# Mutating a nanobody against ZapA

ZapA is a bacterial cell division protein. The site considered here combines a helical surface with a short stretch of strand.

The target sequence: MDNSTEALQTESASKEALLTIGDKSYQIASLPEDAQKLVLAIRDCEEQITSSKRRVNYLEIARRSLIQELTSRLPEDR

The starting nanobody: EVQLVESGGGVVQPGGSLRLSCVASRINVGDSTMAWYRQTPGNQRDWLATILTVGIIFYADSVKGRFTVSRDNAKNTVYLQMNSLRPEDTALYYCRDELYEYWGQGTLVTVSS

Computed backbone of the complex, before any changes:
Amino acid sequence: MDNSTEALQTESASKEALLTIGDKSYQIASLPEDAQKLVLAIRDCEEQITSSKRRVNYLEIARRSLIQELTSRLPEDR
Amino acid sequence: EVQLVESGGGVVQPGGSLRLSCVASRINVGDSTMAWYRQTPGNQRDWLATILTVGIIFYADSVKGRFTVSRDNAKNTVYLQMNSLRPEDTALYYCRDELYEYWGQGTLVTVSS
């Protein structure tokens, strides 16, 4: 939890940011209003995807630890 | 653990160009949103540009038209091409991985007349 929020609070996160897709560049503030809403939705999707990937990673680590603990408690073939 | 190593900084005259590199290890640069920041002494880190996993790139107004981000997945490297450099571009430049939120150590760029 940390620094991503601080970057959004000032003019450094200006609506006048440039967007590049393929070979074309657009000044976001000059786009039609519905297109600007789509840009915001894309940014939100990227944030949610990133957060979800972190959660998956934490769960995979936890599952590995639980399997190790289970394995240590299983009887051996003797 | 993720490691990010910036390089390519140096001293350059106003109007000059530099290309910065950010080489990643233990993470694929194509699987994470990657960003460039810079910092001057006594100030917060300023966001410059972000490249999404899908290749869409966002730039801050302060660097649009002068800086270009690119990515080479085979070399696991993100680049910042800096053109038309100005004295106010003098800073320590960092790359950042948004997935795990790692920072590089930074590479110093000095633009002096």

Numbering runs sequentially along each chain rather than following an antibody scheme. All structures and binding outcomes here are computed, and none is measured. Each candidate is built on, and compared with, the best design so far, called the incumbent.

## F to W at position 58, Y to M at position 59

With both CDR2 mutations, binding would probably be compromised. In the incumbent, F58 nestles among the target's L19, I28, V39 and R43, while Y59 pairs backbones with the target's L18. The candidate has no reliable pose. Tryptophan may be too bulky, though either change could be responsible.

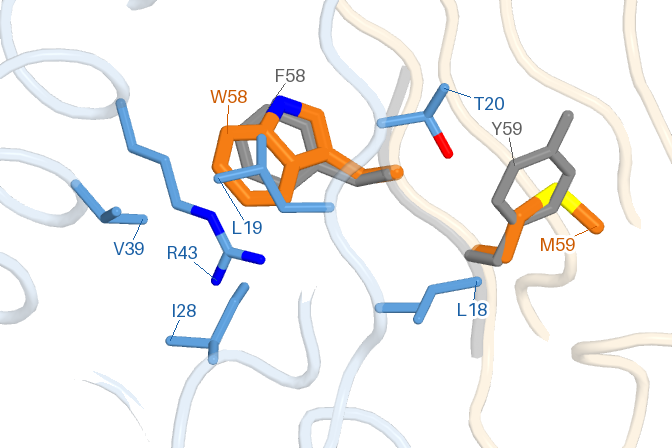
Mutations at 58 and 59, overlaid on the incumbent's pose near the target's L18, L19 and V39, with old side chains gray, new ones orange and target residues blue. In every panel, a dashed line is a polar contact in that particular model; the description keeps to bonds found in a majority of the models.

## L to R at position 52

The short version for arginine here: likely worse binding. L52 rests against the target's E46, so a salt bridge looks possible, yet the model finds no convincing placement. Repulsion from the target's nearby R43 may be the obstacle.

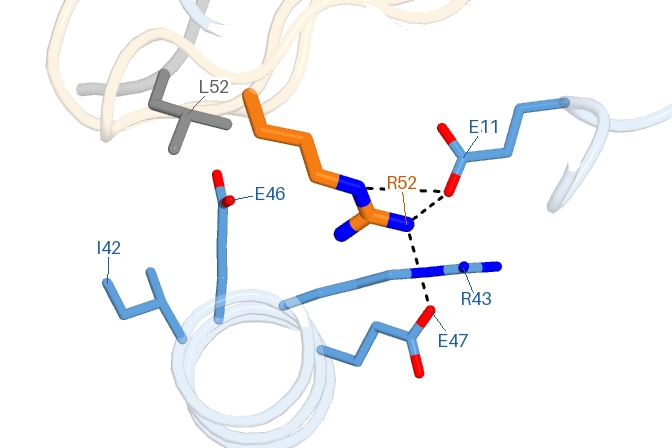
L to R at position 52, with the target's R43 and E46.

## I to K at position 57, Y to D at position 100

After these two mutations, the interface is plausibly much more stable, and the candidate becomes the incumbent. K57 keeps the backbone hydrogen bond to the target's T20. Y100 grazed the target's N57, whereas D100 grazes its positively charged R54.

The pose shifts, and the binder's D31 trades a backbone hydrogen bond to the target's K53 for a salt bridge. Better charge matching may help, but this candidate cannot separate the two mutations.

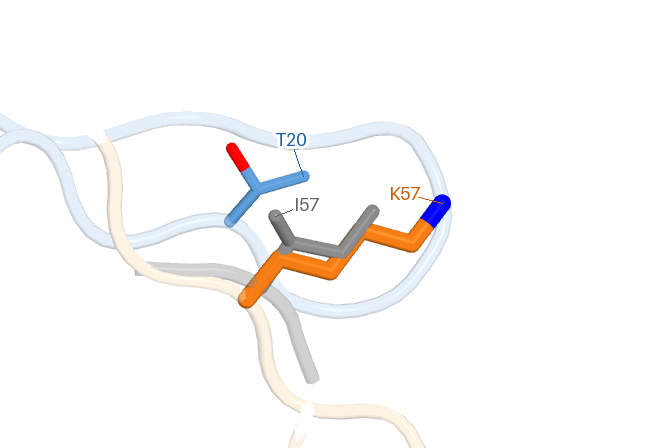
I to K at position 57, with the target's T20.

## L to V at position 99

This CDR3 mutant should bind far less avidly than the incumbent. L99 lies against the target's T50, S51 and R54, and valine leaves no dependable pose. The contacts do not explain so large a loss.

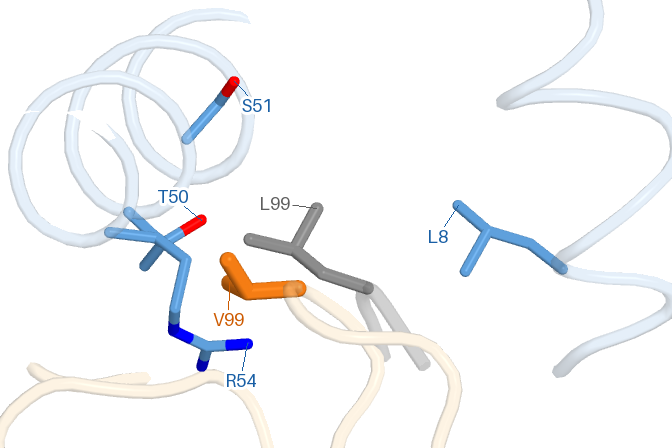
L to V at position 99, overlaid on the incumbent's pose near the target's T50, S51 and R54.

## S to Q at position 32

With glutamine here in CDR1, predicted binding drops sharply. S32 hydrogen-bonds to the target's R54, while Q32 makes no lasting contact and the pose moves. The longer side chain probably cannot reproduce serine's close-range bond.

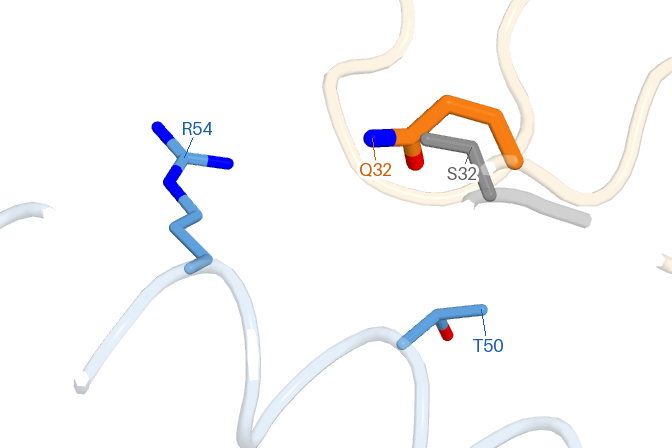
S to Q at position 32, with the target's T50 and R54.

## T to S at position 53, Y to E at position 59

The verdict on this pair: likely better binding, so both carry forward. S53 gives up threonine's packing against the target's E46 but keeps the hydrogen bonds. E59 likewise loses packing on the target's L18 but keeps the backbone pairing.

The binder's D61 gains a backbone bond to the target's E16 and a hydrogen bond to its Q27. This extended pairing may explain the gain, which neither mutation can claim alone.

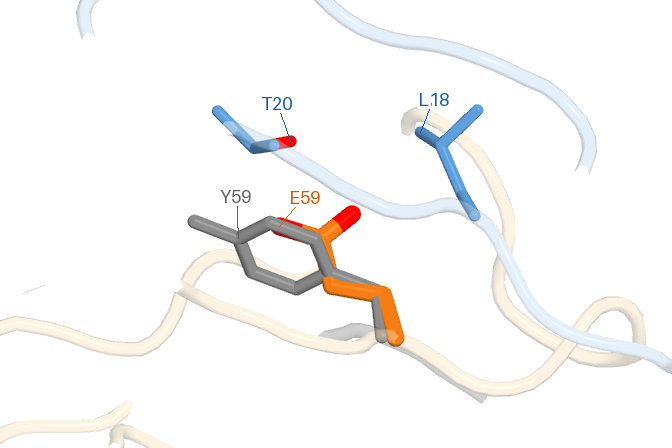
Y to E at position 59, with the target's L18 and T20.

## T to L at position 33, L to A at position 99

These mutations leave an interface that is plausibly far less stable, with no trustworthy pose. Leucine cannot supply T33's hydroxyl bond to the target's E46, and alanine removes most of the side chain covering its T50, S51 and R54. Either loss could matter.

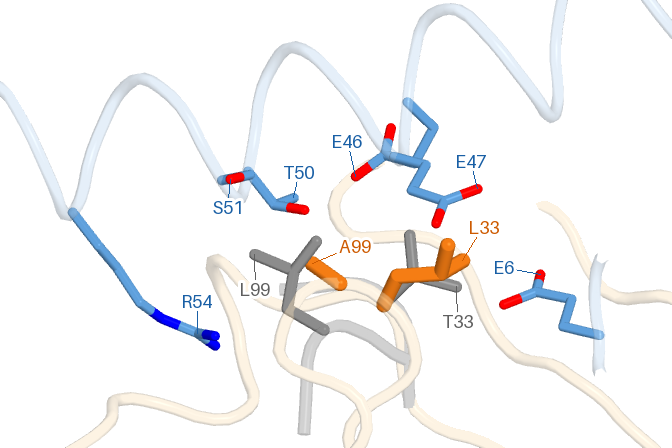
Mutations at 33 and 99, with the target's E46, T50 and R54.

## L to V at position 99

On the current background, the valine mutant should bind more avidly, and it becomes the incumbent. V99 still rests on the target's T50 and R54 but releases S51, and the binder's T33 loses its packing on the target's E46.

The contacts offer no clear reason for the gain. The same mutation fared badly before positions 53 and 59 changed, so its effect may depend on context, or reflect uncertainty in the prediction.

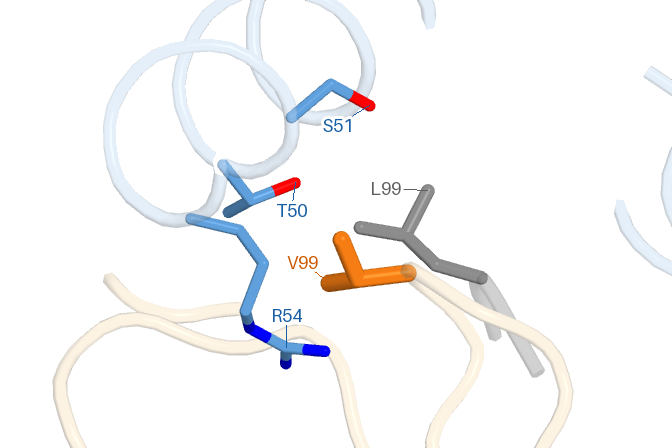
L to V at position 99, with the target's T50, S51 and R54.

## D to Q at position 31, V to I at position 99

If both changes were made, binding would probably suffer. Neutral Q31 loses the salt bridge to the target's K53 and only brushes its T50. I99 regains contact with the target's S51. The lost charge pair is a reasonable suspect, though it is not tested alone.

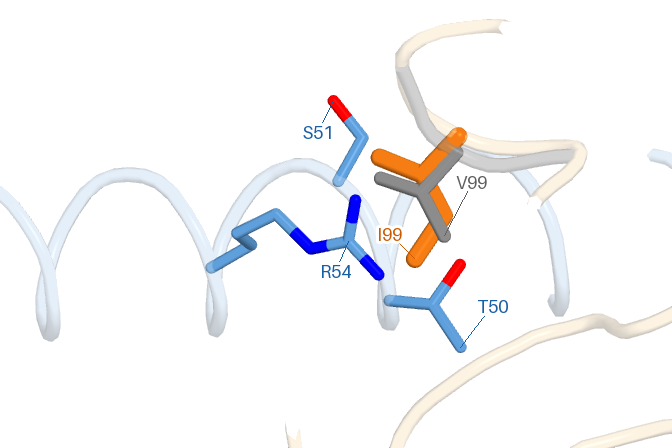
V to I at position 99, with the target's T50, S51 and R54.

## V to P at position 99

In brief, proline here likely weakens binding. It merely skims the target's T50 and S51, where valine sat firmly on T50 and R54. A new salt bridge from the binder's E98 to the target's R43 apparently does not compensate.

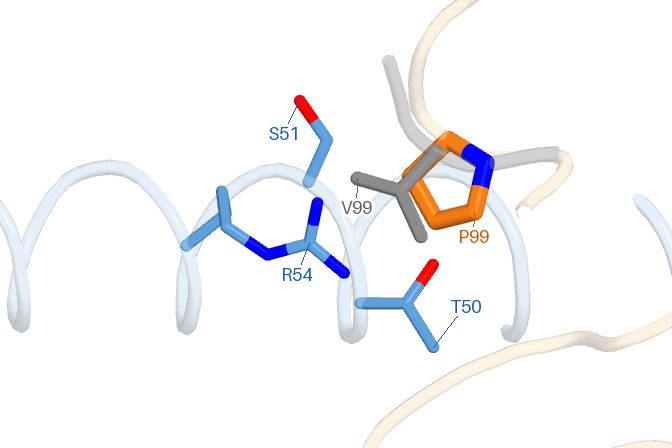
V to P at position 99, with the target's T50, S51 and R54.

## S to G at position 53

With glycine, the interface is plausibly much less stable, and no clear pose emerges. Serine and threonine both hydrogen-bond to the target's E46 through side chain and backbone. Glycine lacks their hydroxyl and may also loosen the loop.

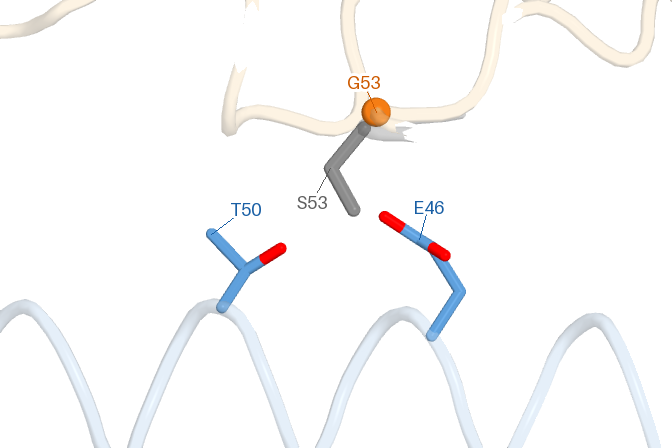
S to G at position 53, with the target's E46 and T50.

## T to D at position 33, V to Q at position 99

This double mutant should bind far less avidly, and the model cannot place it reliably. Aspartate replaces a hydrogen bond to the target's E46 with a like charge, while glutamine puts a polar group where valine packed. Both could contribute.

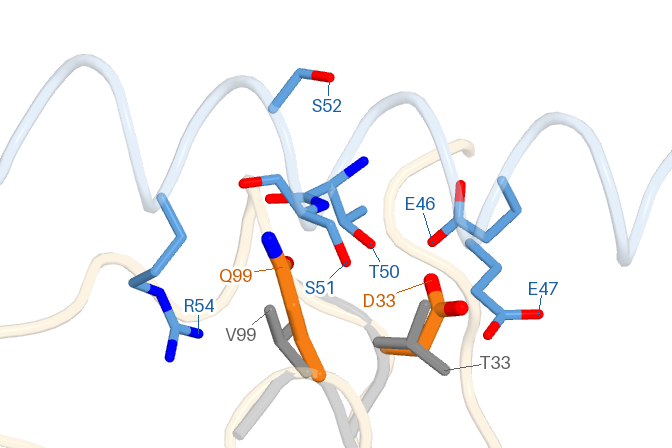
Mutations at 33 and 99, overlaid on the incumbent's pose near the target's E46, T50 and R54.

## L to R at position 52, D to K at position 97

Together, these mutations would probably damage binding severely. L52 lies against the target's R43 and E46, and D97 forms a salt bridge with its R54. The candidate has no settled pose, perhaps because each new positive charge faces a target arginine.

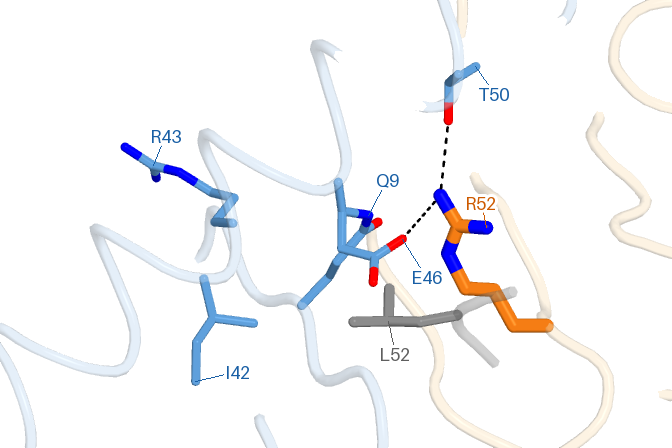
L to R at position 52, with the target's R43 and E46.

## S to K at position 53, I to W at position 56

The short version for this pair: likely much worse binding, with no credible pose. Lysine complements the charge of the target's E46 but lacks serine's short hydroxyl. Tryptophan adds bulk where I56 meets the target's I21. Either might crowd the interface.

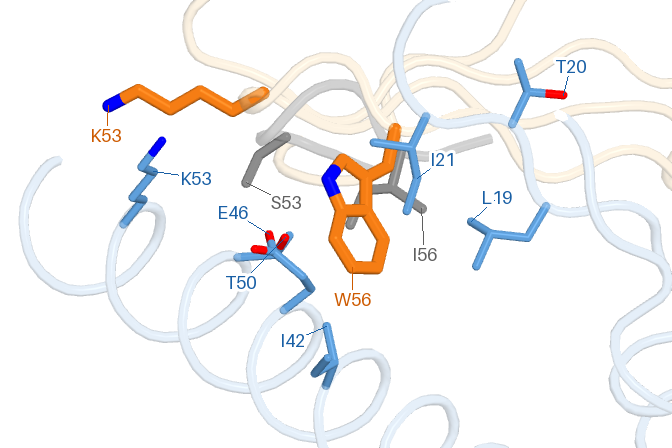
Mutations at 53 and 56, with the target's I21 and E46.

## D to Y at position 100, E to Q at position 101

With both CDR3 acids replaced, the interface is plausibly far less stable. Position 100 exchanges its salt bridge to the target's R54 for packing on N57, and position 101 leaves the target's T5 for R54. The pose shifts, and the binder's D31 loses its salt bridge to the target's K53.

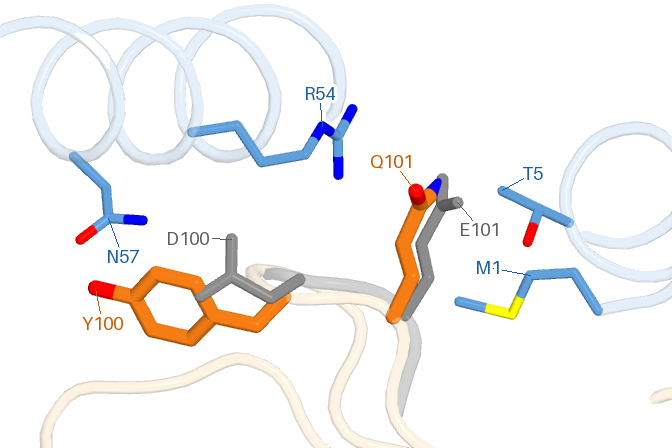
Mutations at 100 and 101, with the incumbent overlaid on the new pose near the target's T5, R54 and N57.

## I to P at position 27, T to I at position 50

The mutant carrying both should bind much less avidly. P27 loses isoleucine's packing on the target's R54, while position 50 only grazes the target's R43 either way. The binder's D31 salt bridge and S32 hydrogen bond also disappear. Proline may distort CDR1, though its effect is not isolated.

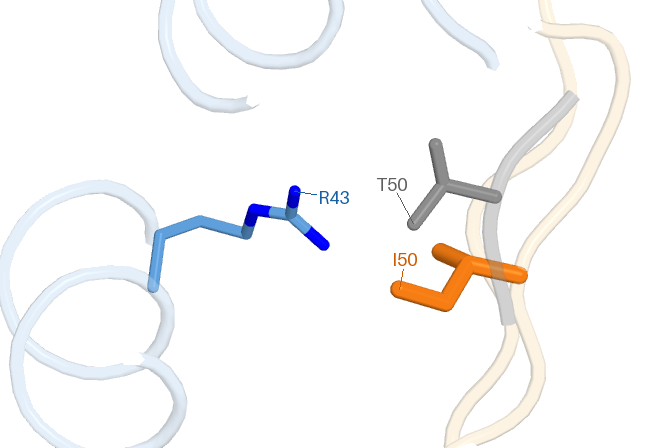
T to I at position 50, with the target's R43.

## E to V at position 98

With valine here, binding would probably be weaker. Neither side chain holds a steady target contact, but neighbouring V99 slides from the target's R54 to S51. The effect may be indirect, through loop shape or lost negative charge.

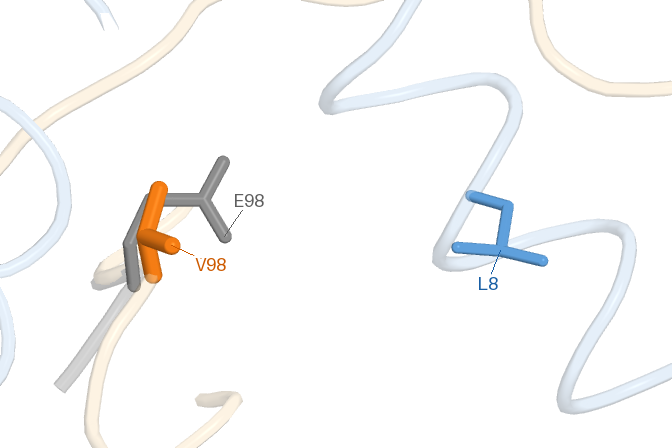
E to V at position 98, with the target's L8.

## D to L at position 100

The outlook for leucine here: likely worse binding. L100 lies against the target's R54 and N57 but cannot form aspartate's salt bridge. As with tyrosine, the pose shifts and the binder's D31 loses its salt bridge to the target's K53. This single mutation suggests that the acid helps hold the wider arrangement.

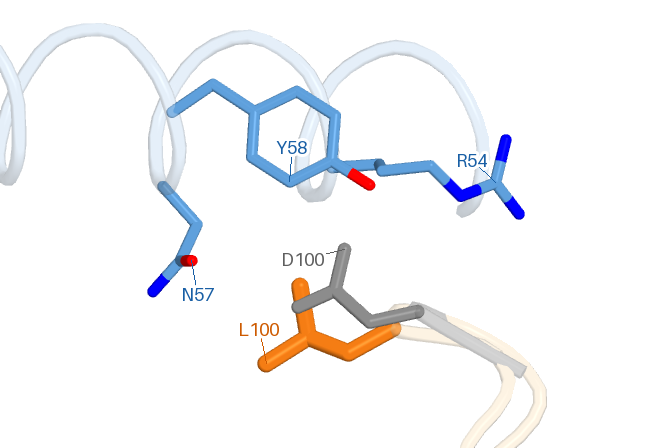
D to L at position 100, with the incumbent overlaid on the new pose near the target's R54 and N57.

## The final design

The best design carries T to S at position 53, I to K at 57, Y to E at 59, L to V at 99 and Y to D at 100. It is predicted to bind far better than the start, with moderate confidence in the modelled interface.

Its sequence: EVQLVESGGGVVQPGGSLRLSCVASRINVGDSTMAWYRQTPGNQRDWLATILSVGIKFEADSVKGRFTVSRDNAKNTVYLQMNSLRPEDTALYYCRDEVDEYWGQGTLVTVSS

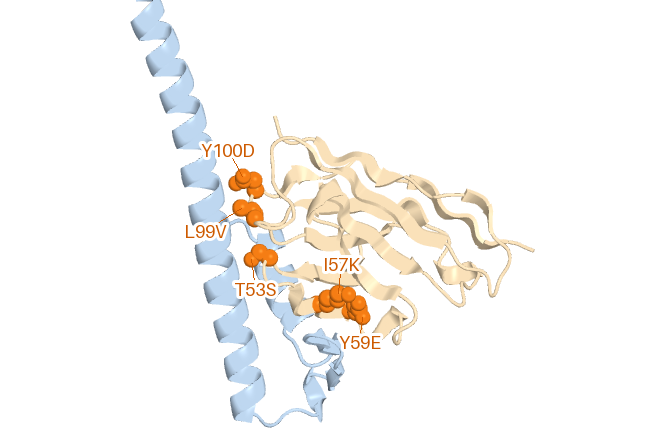
The final complex, with the target pale blue, the binder pale orange and mutated side chains as orange spheres.

## What ZapA wants from a binder

Around the target's K53 and R54, the predictions favor acids at binder positions 31, 97 and 100, supported by I27 and a small hydrogen-bonding serine at 32. At the target's E46, they favor short hydroxyl side chains at binder positions 33 and 53, with leucine at 52.

Along the target's strand and adjoining loop, binder positions 57, 59 and 61 pair through their backbones, while I56 and F58 supply hydrophobic packing. Position 99 suits a modest aliphatic side chain, valine in the final context.

The predictions argue against arginine at 52, glycine at 53, proline at 99 and hydrophobic replacements for the acids at 98 and 100. Added bulk at 56 or 58 also looks risky, though it appears only alongside other mutations.